# Shaping a minibinder against a Thermotogae flavodoxin

This site on a flavodoxin from Thermotogae mixes two kinds of chemistry. Leucine, isoleucine and aromatic side chains form nonpolar patches, while arginines, lysines, histidines and aspartates lie among them. A binder has to cover the nonpolar surface without leaving nearby charges stripped of both water and partners.

Target sequence: MKSILIYSTLTGNTKKVAESIKEVMPENTDFISIDEAKNIENFDDYDFITIGYWVDRGTADKKTLEVLKNIKNKKIAFFFTLGAYPDSEHAQKCVDRFEELMKNNNNEVLGHFHCQGKIDPRLAEKFKNLPPDHPHAMNEERKKRHAEAAKHPNDEDFQKAKDTFSKILSNI

Starting binder, 64 residues: KKTPEELLFEDDEIRYLFQQDAGVQGTVEELEDLFEKADDPEAKKQLVALFETFMRGFFPELLQ

This is the structural model for those sequences.
């Protein structure tokens, strides 16, 4: 079996998860960034494709979406990091949207993983300075969510990602 | 420095930051959708002013 693991990241959260998943992938798995993946015209040589990305507009980021156009009739798995709670409605919508994109190209989704990622301080600090009547002013719910996200991705997340992908690989 | 619409639509750093909070991401999605659907130059101009006001709350240092 020949596989490839493609990751798209800006701040490294998704890459850290990708590095953990690589530890359980077949040793000959190609491990490339989304920027490198743009040079691949077709994925015919791969039996299994793993895609990790950051969420943009409730789905994969723009660079990832462009590469996905060339992925058809394949077995795939995916992962992402986000600020929202992993069991939230938003997280589920992100999962459903990506699965639909894969189905539209006749791909078989074998599984996925997602976890929270630390919210960048550049954004987190801005909430503290918003006036109380701002639509996005800091409140107790947002404060709690940001504090939880600050703990991720962590060793527990990395182990869960590895367990998930080990299981996916055992069922190929 | 970038315009408000360049920051909101084309700056991957800003888009990455905003997607990290679900409430903020929802607002960004709505603004982007309205801007893409607007045919009228005056409507687009009003939306850009709204983008600027929104951005000023978060990143006033990035506005011209």

The starting design meets the target mainly through its second helix, with further contacts from helices 3 and 4 and a loop near the C-terminus. Each variant carries a mutation in the binder and is compared with the running best, initially the starting design. All structures and outcomes here reflect how a prediction model sees the interface, and none is a laboratory measurement.

## 1. Phe58→Tyr

With Phe58→Tyr in helix 4, the modelled interface deteriorates. The phenylalanine rests against the target's Leu123, Phe127 and Leu130, and its backbone hydrogen-bonds to Lys126. The variant cannot be placed reliably, so its contacts are unknown. A hydroxyl is plausibly unwelcome in such nonpolar company. The starting design remains the running best.

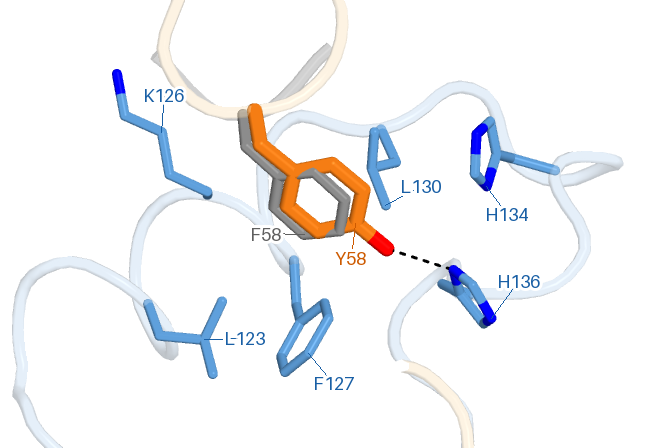
Phe58→Tyr near the target's Leu123, Lys126, Phe127 and Leu130, with the old side chain gray, the new one orange and target residues blue. Only one of the repeated predictions is pictured each time, with dashes for its possible hydrogen bonds; a bond that most other predictions lack is treated as absent in the text.

## 2. Gly23→Phe

The predicted effect of Gly23→Phe, in helix 2, is negative. Glycine only grazes the target's His136, and with phenylalanine the model settles on no dependable binding arrangement. One reading is that the binder, as it sits here, has no good place for a large ring. Glycine is kept.

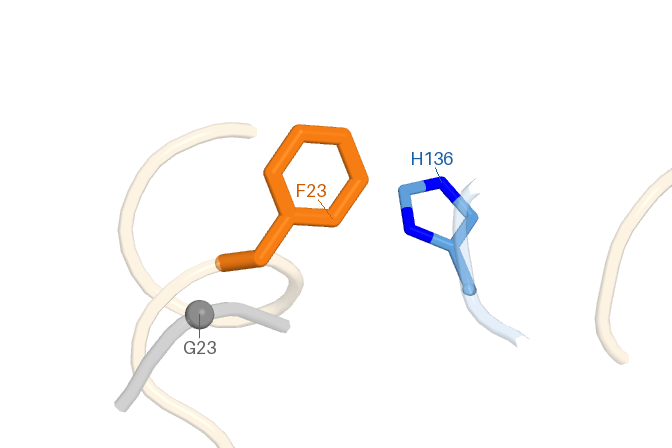
Gly23→Phe beside the target's His136.

## 3. Leu62→Tyr

Leu62→Tyr, in the C-terminal loop, has a roughly neutral predicted effect. The leucine has no consistent contact with the target, so there is little to lose directly. The variant's placement is uncertain, however, which makes this weak evidence of tolerance. The running best is unchanged.

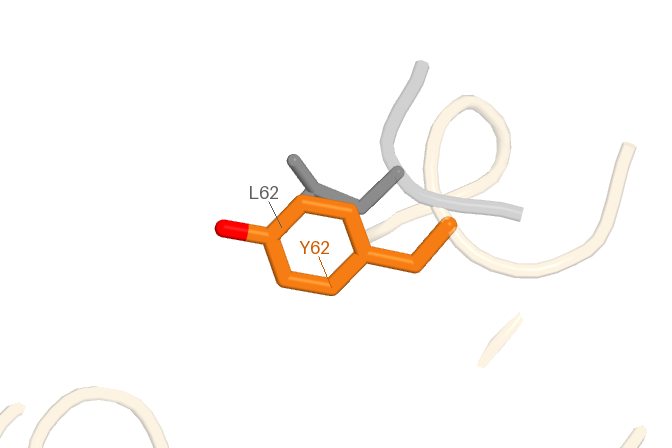
Leu62→Tyr, with no target residue near enough to be drawn.

## 4. Glu29→Val

After Glu29→Val in helix 3, the modelled interface holds about level. Glutamate hydrogen-bonds to the backbone of the target's Gly58. Valine cannot do that, but it leans against the target's Arg57, as the binder's Gln25 now does too. The new packing seems to offset the lost bond, and the mutation is not adopted.

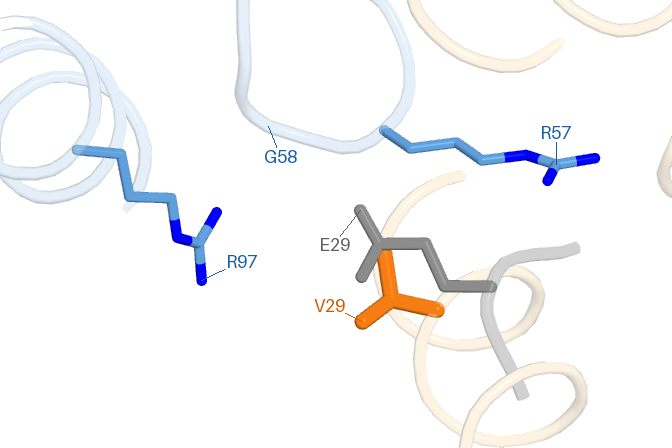
Glu29→Val with the target's Arg57, Gly58 and Arg97.

## 5. Phe59→Glu

The modelled interface deteriorates with Phe59→Glu. This loop phenylalanine lies against the target's Lys126, and the variant yields no trustworthy placement. An acid beside a lysine looks attractive, but lysine also has a long hydrocarbon stem that a ring can cover, and the binder's Glu61 already pairs with its charge. Losing that cover is a likely cost, so Phe59 stays.

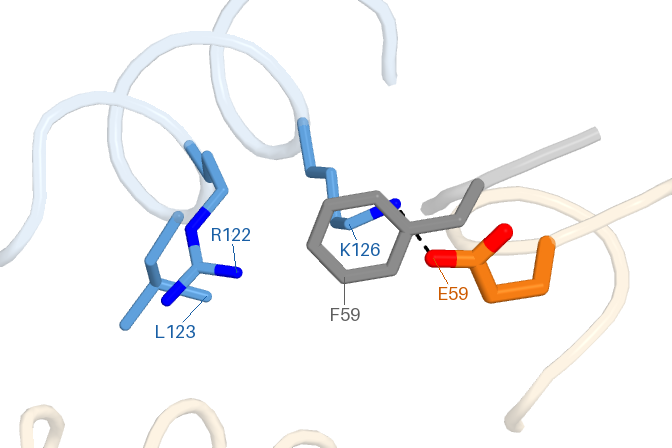
Phe59→Glu with the target's Arg122, Leu123 and Lys126.

## 6. Asp21→Tyr

With Asp21→Tyr in helix 2, the modelled interface improves greatly. Aspartate forms salt bridges with the target's Arg142 and Arg145, hydrogen-bonds to His146, and touches Phe127. Tyrosine gives up those polar partners, settles against Leu123, Phe127 and His136, and hydrogen-bonds to His136. Burying a ring on this patch appears to be worth more than the salt bridges, which must compete with water.

The binder also shifts as a whole. Its Asp12 and Glu13 reach the target's Leu10, and its Gln19 bonds to the backbone of the target's Arg57. Its Glu13 and Leu17 leave the target's Arg122, and its Tyr16 loses a hydrogen bond to the target's Thr11. The gain may therefore owe something to the new seating as well. This variant becomes the running best.

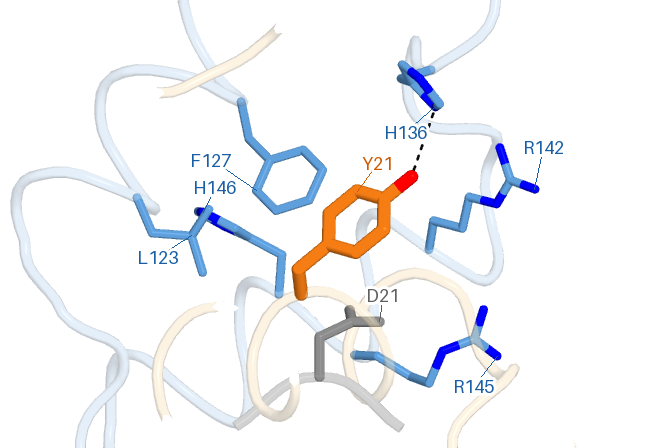
Asp21→Tyr among the target's Leu123, Phe127, His136, Arg142, Arg145 and His146.

## 7. Gln19→Asp

The predicted effect of Gln19→Asp, in helix 2, is about neutral. Glutamine hydrogen-bonds to the target's Asp56 and the backbone of Arg57, whereas the shorter aspartate only brushes Val55 and Arg57. Elsewhere, the binder's Tyr16, Leu17 and Val28 gain contact with the target's Leu82, Leu123 and Ala84 respectively, which may compensate. Gln19 is retained.

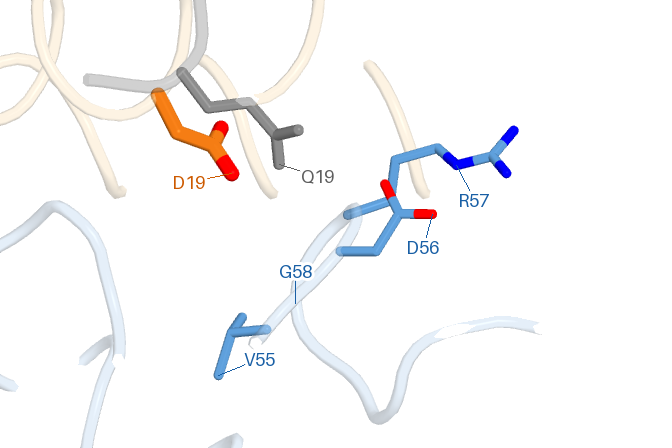
Gln19→Asp with the target's Val55, Asp56, Arg57 and Gly58.

## 8. Arg15→His

Arg15→His, also in helix 2, makes the modelled interface deteriorate sharply. Arginine forms a salt bridge with the target's Asp56, despite the like charges of the target's Arg57 and Lys62 nearby. Histidine, shorter and mostly uncharged, keeps only the contact with Arg57. The binder's Gln19 also loses its bond to Asp56, and a new salt bridge from the binder's Asp12 to Arg57 does not make up the difference. Engaging Asp56 appears to favor a long, positive side chain here, and Arg15 stays.

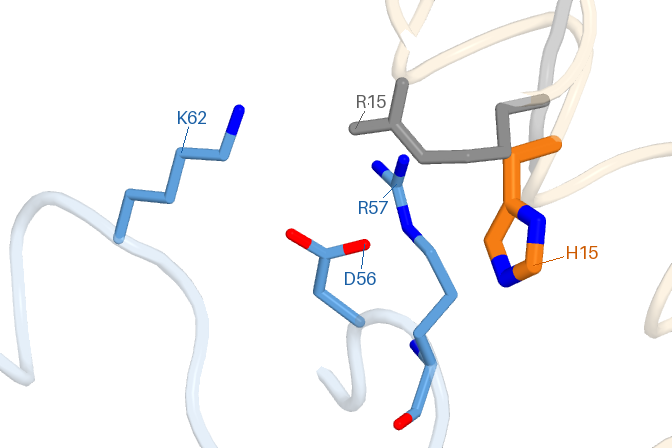
Arg15→His with the target's Asp56, Arg57 and Lys62.

## 9. Gln20→Leu

For Gln20→Leu in helix 2, the predicted effect is negative. Glutamine lies against the target's Ile119 while hydrogen-bonding to the backbone at Lys118 and Asp120. Leucine touches Ile119 and Asp120 but has no polar group to offer, so it probably covers backbone atoms without satisfying them. The binder's Tyr16 gains a bond to the target's Asn13, which is not enough, and the mutation is dropped.

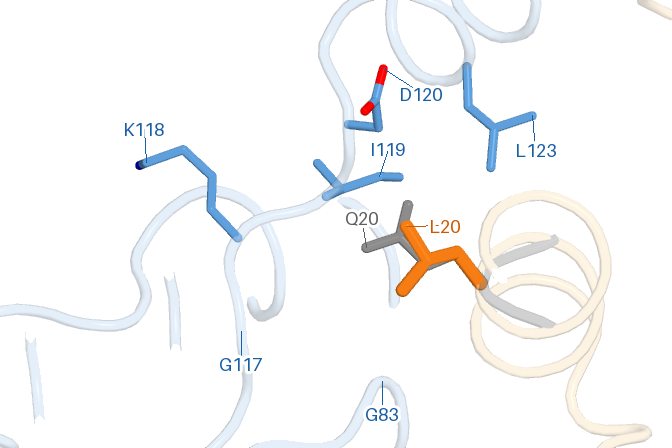
Gln20→Leu beside the target's Lys118, Ile119 and Asp120.

## 10. Phe9→Tyr

Phe9→Tyr in helix 1 leaves the modelled interface essentially unchanged. Either ring makes only glancing contact with the target's Arg57. Further away, the binder's Glu13 regains its salt bridge to the target's Arg122, while the binder's Phe54 leaves the target's Leu123. These adjustments bring no net benefit, and Phe9 is kept.

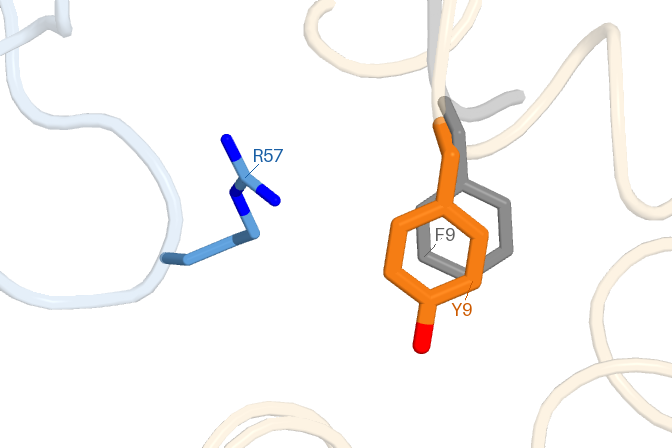
Phe9→Tyr near the target's Arg57.

## 11. Val24→Glu

Val24→Glu, in helix 2, is close to neutral in its predicted effect. Valine nestles against the target's Phe127, Arg142 and His146, with a backbone hydrogen bond to Arg145. Glutamate touches Ile119, Phe127 and His146, forms a salt bridge with Arg145 and hydrogen-bonds to His146. The new polar interactions may only repay the cost of pulling a carboxylate out of water. Valine remains.

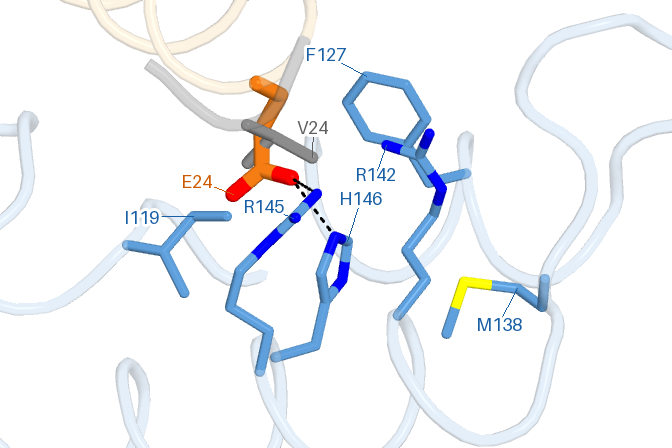
Val24→Glu among the target's Ile119, Phe127, Arg142, Arg145 and His146.

## 12. Phe59→Tyr

With Phe59→Tyr, the predicted effect is negative. In the running best, this loop phenylalanine spans the target's Arg122, Leu123 and Lys126, but tyrosine reaches only Lys126. The binder's Tyr21 and Phe54 also lose touch with Leu123. Together with the glutamate variant, this suggests that position 59 prefers a wholly nonpolar side chain. The mutation is set aside.

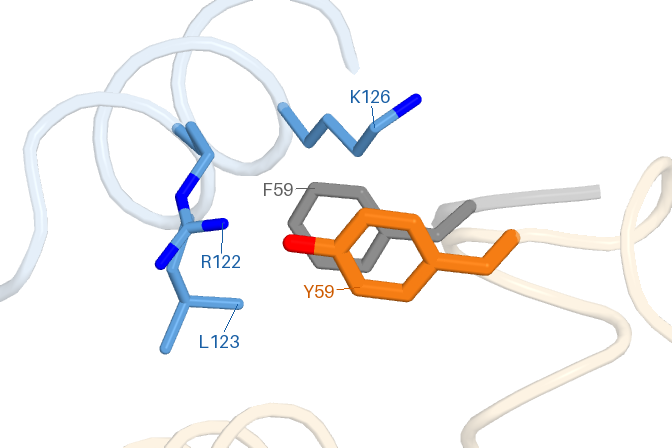
Phe59→Tyr with the target's Arg122, Leu123 and Lys126.

## 13. Thr53→Ser

The modelled interface is much the same after Thr53→Ser in helix 4. Threonine just skims the target's His136, while serine hydrogen-bonds to it through both backbone and side chain. The binder's Phe54 meanwhile loses contact with the target's Leu123. Extra hydrogen bonds evidently need not bring a net gain, and the running best stands.

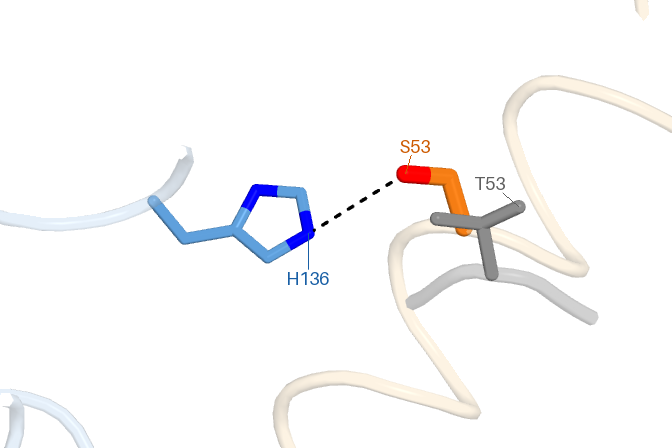
Thr53→Ser beside the target's His136.

## 14. Gly23→Phe

On the running best, which now carries Tyr21, Gly23→Phe has a positive predicted effect. Glycine is scarcely in contact with the target's Arg145. Phenylalanine fills a space lined by the target's Gly83, Ala84, Tyr85, Gln116, Arg145 and Ala149, and its backbone hydrogen-bonds to Arg145. The binder's Phe54 slips off the target's Leu123.

The same mutation was unfavorable in variant 2, and the only sequence difference is at position 21. The shift that came with Tyr21 probably aims position 23 at a recess that can take a ring. The Asp21→Tyr/Gly23→Phe design becomes the running best.

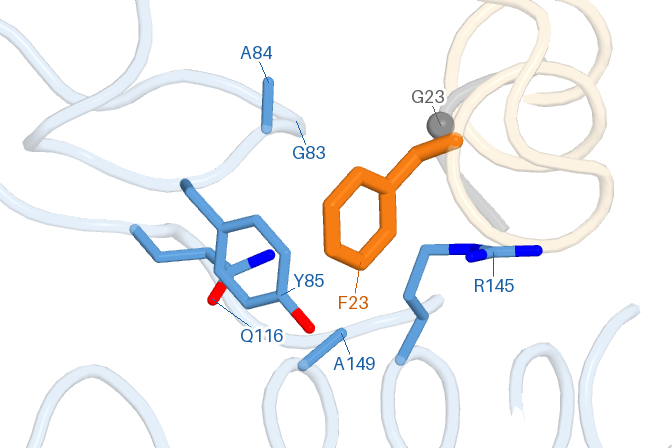
Gly23→Phe among the target's Gly83, Ala84, Tyr85, Gln116, Arg145 and Ala149.

## 15. Glu32→Arg

The modelled interface deteriorates severely with Glu32→Arg in helix 3. Glutamate hydrogen-bonds to the backbone of the target's Gly58 and rests against His90. With arginine, the binder's position becomes uncertain. The charge reversal likely removes a hydrogen-bond acceptor and brings a cation near the target's Arg57 and Arg97. Glu32 is kept.

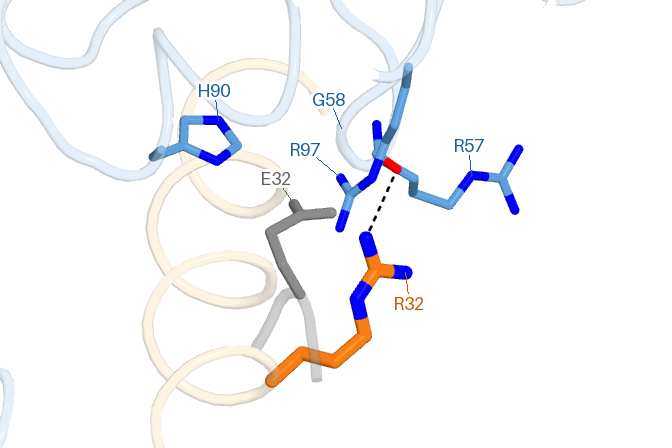
Glu32→Arg with the target's Arg57, Gly58, His90 and Arg97.

## 16. Glu32→Lys

Glu32→Lys has a strongly negative predicted effect, again without a reliable model of the complex. Lysine is slimmer than arginine, but it is equally positive and cannot take over glutamate's role as an acceptor at the target's Gly58. The matching outcomes point to charge and hydrogen bonding more than to shape. The running best is unchanged.

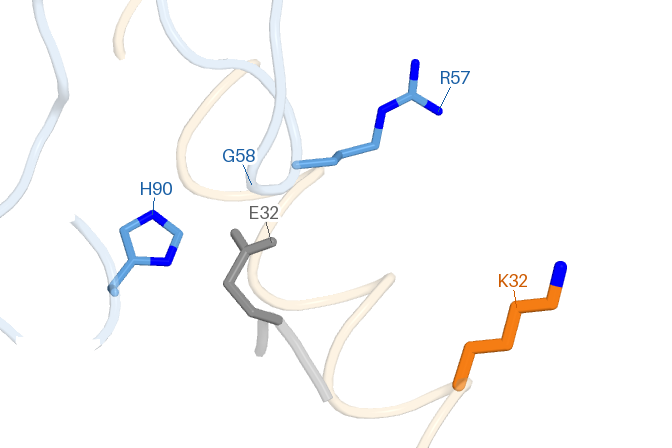
Glu32→Lys, overlaid on the earlier design's pose, near the target's Arg57, Gly58 and His90.

## 17. Tyr21→Glu

With Tyr21→Glu, the modelled interface deteriorates drastically. The ring that contacts the target's Leu123, Phe127 and His136 is gone, and no credible placement emerges. Both acids tried here, the original aspartate and now glutamate, fare far worse than tyrosine, supporting the idea that this position needs aromatic bulk. Tyr21 stays.

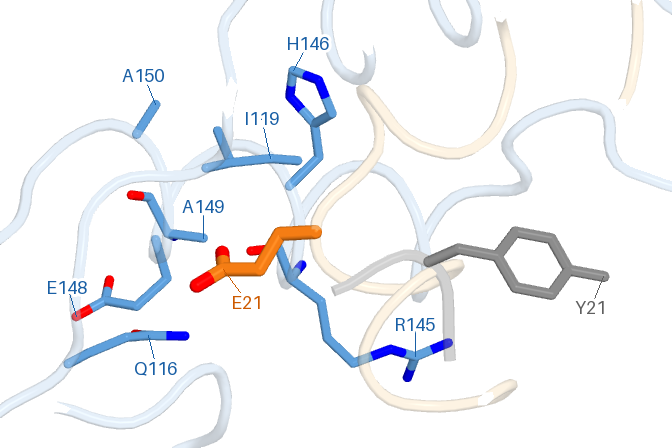
Tyr21→Glu, overlaid on the earlier design's pose, with the target's Gln116, Ile119, Arg145 and His146.

## 18. Asp12→Ile

The predicted effect of Asp12→Ile, in helix 2, is strongly negative. Aspartate touches the target's Trp54 and sits near the like-charged Asp56, so a nonpolar replacement might seem helpful. Yet the variant cannot be positioned with any certainty, and the old contacts do not explain why. Aspartate may help to start the helix or hold the binder's Arg15 in place, but that is conjecture. It is retained.

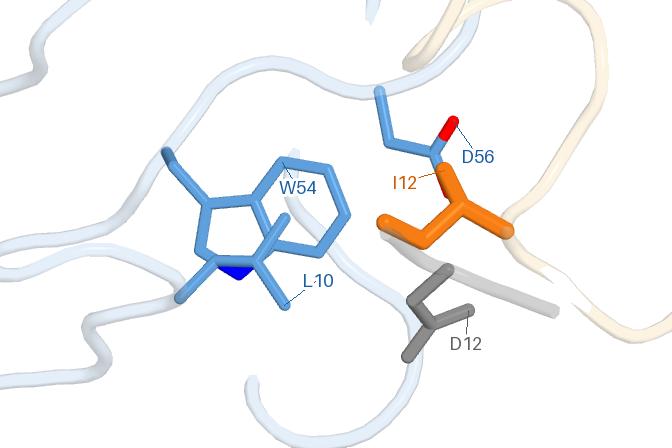
Asp12→Ile, overlaid on the earlier design's pose, with the target's Leu10, Trp54 and Asp56.

## 19. Phe9→Tyr

In the design carrying both Tyr21 and Phe23, Phe9→Tyr makes the modelled interface deteriorate markedly. Phenylalanine still only brushes the target's Arg57, but the tyrosine variant has no well-defined placement. So marginal a contact cannot account for the loss. The same mutation was neutral in variant 10, before Phe23 was present, so its predicted effect depends on the surrounding sequence. Phe9 is kept.

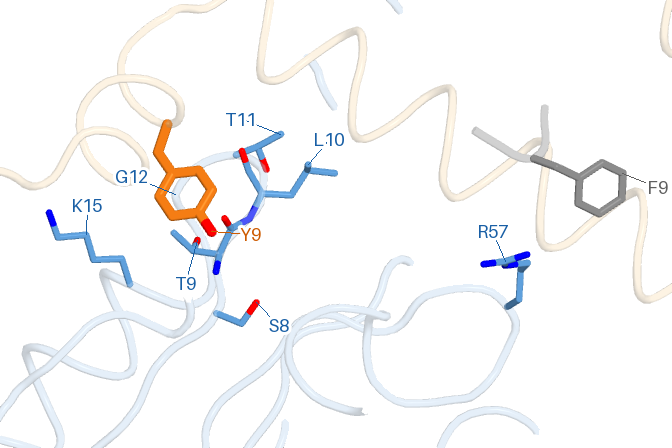
Phe9→Tyr, overlaid on the earlier design's pose, with the target's Leu10, Thr11, Lys15 and Arg57.

## The final design

The best design overall is Asp21→Tyr/Gly23→Phe, from variant 14. Its interface is predicted with confidence and is greatly improved over that of the starting design.

Final sequence: KKTPEELLFEDDEIRYLFQQYAFVQGTVEELEDLFEKADDPEAKKQLVALFETFMRGFFPELLQ

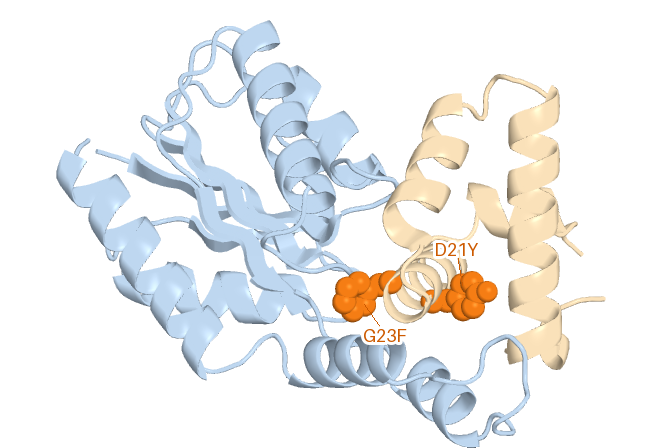
The whole final complex, with the target pale blue, the binder pale orange and the side chains that differ from the start as orange spheres.

## What this target wants from a binder

The predictions favor aromatic rings on the target's nonpolar surfaces. Tyrosine at binder position 21 covers the target's Leu123 and Phe127 and hydrogen-bonds to His136. With it in place, phenylalanine at 23 fills the recess between the target's Tyr85 and Arg145. The binder's Phe58 and Phe59 cover the target helix around Leu123 and Lys126, where tyrosine fares worse at either position.

They also favor particular polar side chains: arginine at binder position 15 for the target's Asp56, glutamine at 20 for the backbone around the target's Ile119, and glutamate at 32 for the backbone of the target's Gly58. The binder's Asp12 and Phe9 are best preserved too, although their contacts do not reveal why. Positions 19, 24, 29 and 53 each tolerate the substitution tried, without benefit.

On this computed evidence, avoid acids at binder positions 21 and 59, positive charge at 32, histidine at 15 and a purely nonpolar side chain at 20. Avoid assuming that more salt bridges or hydrogen bonds make a better interface, and reassess a mutation whenever the rest of the binder changes.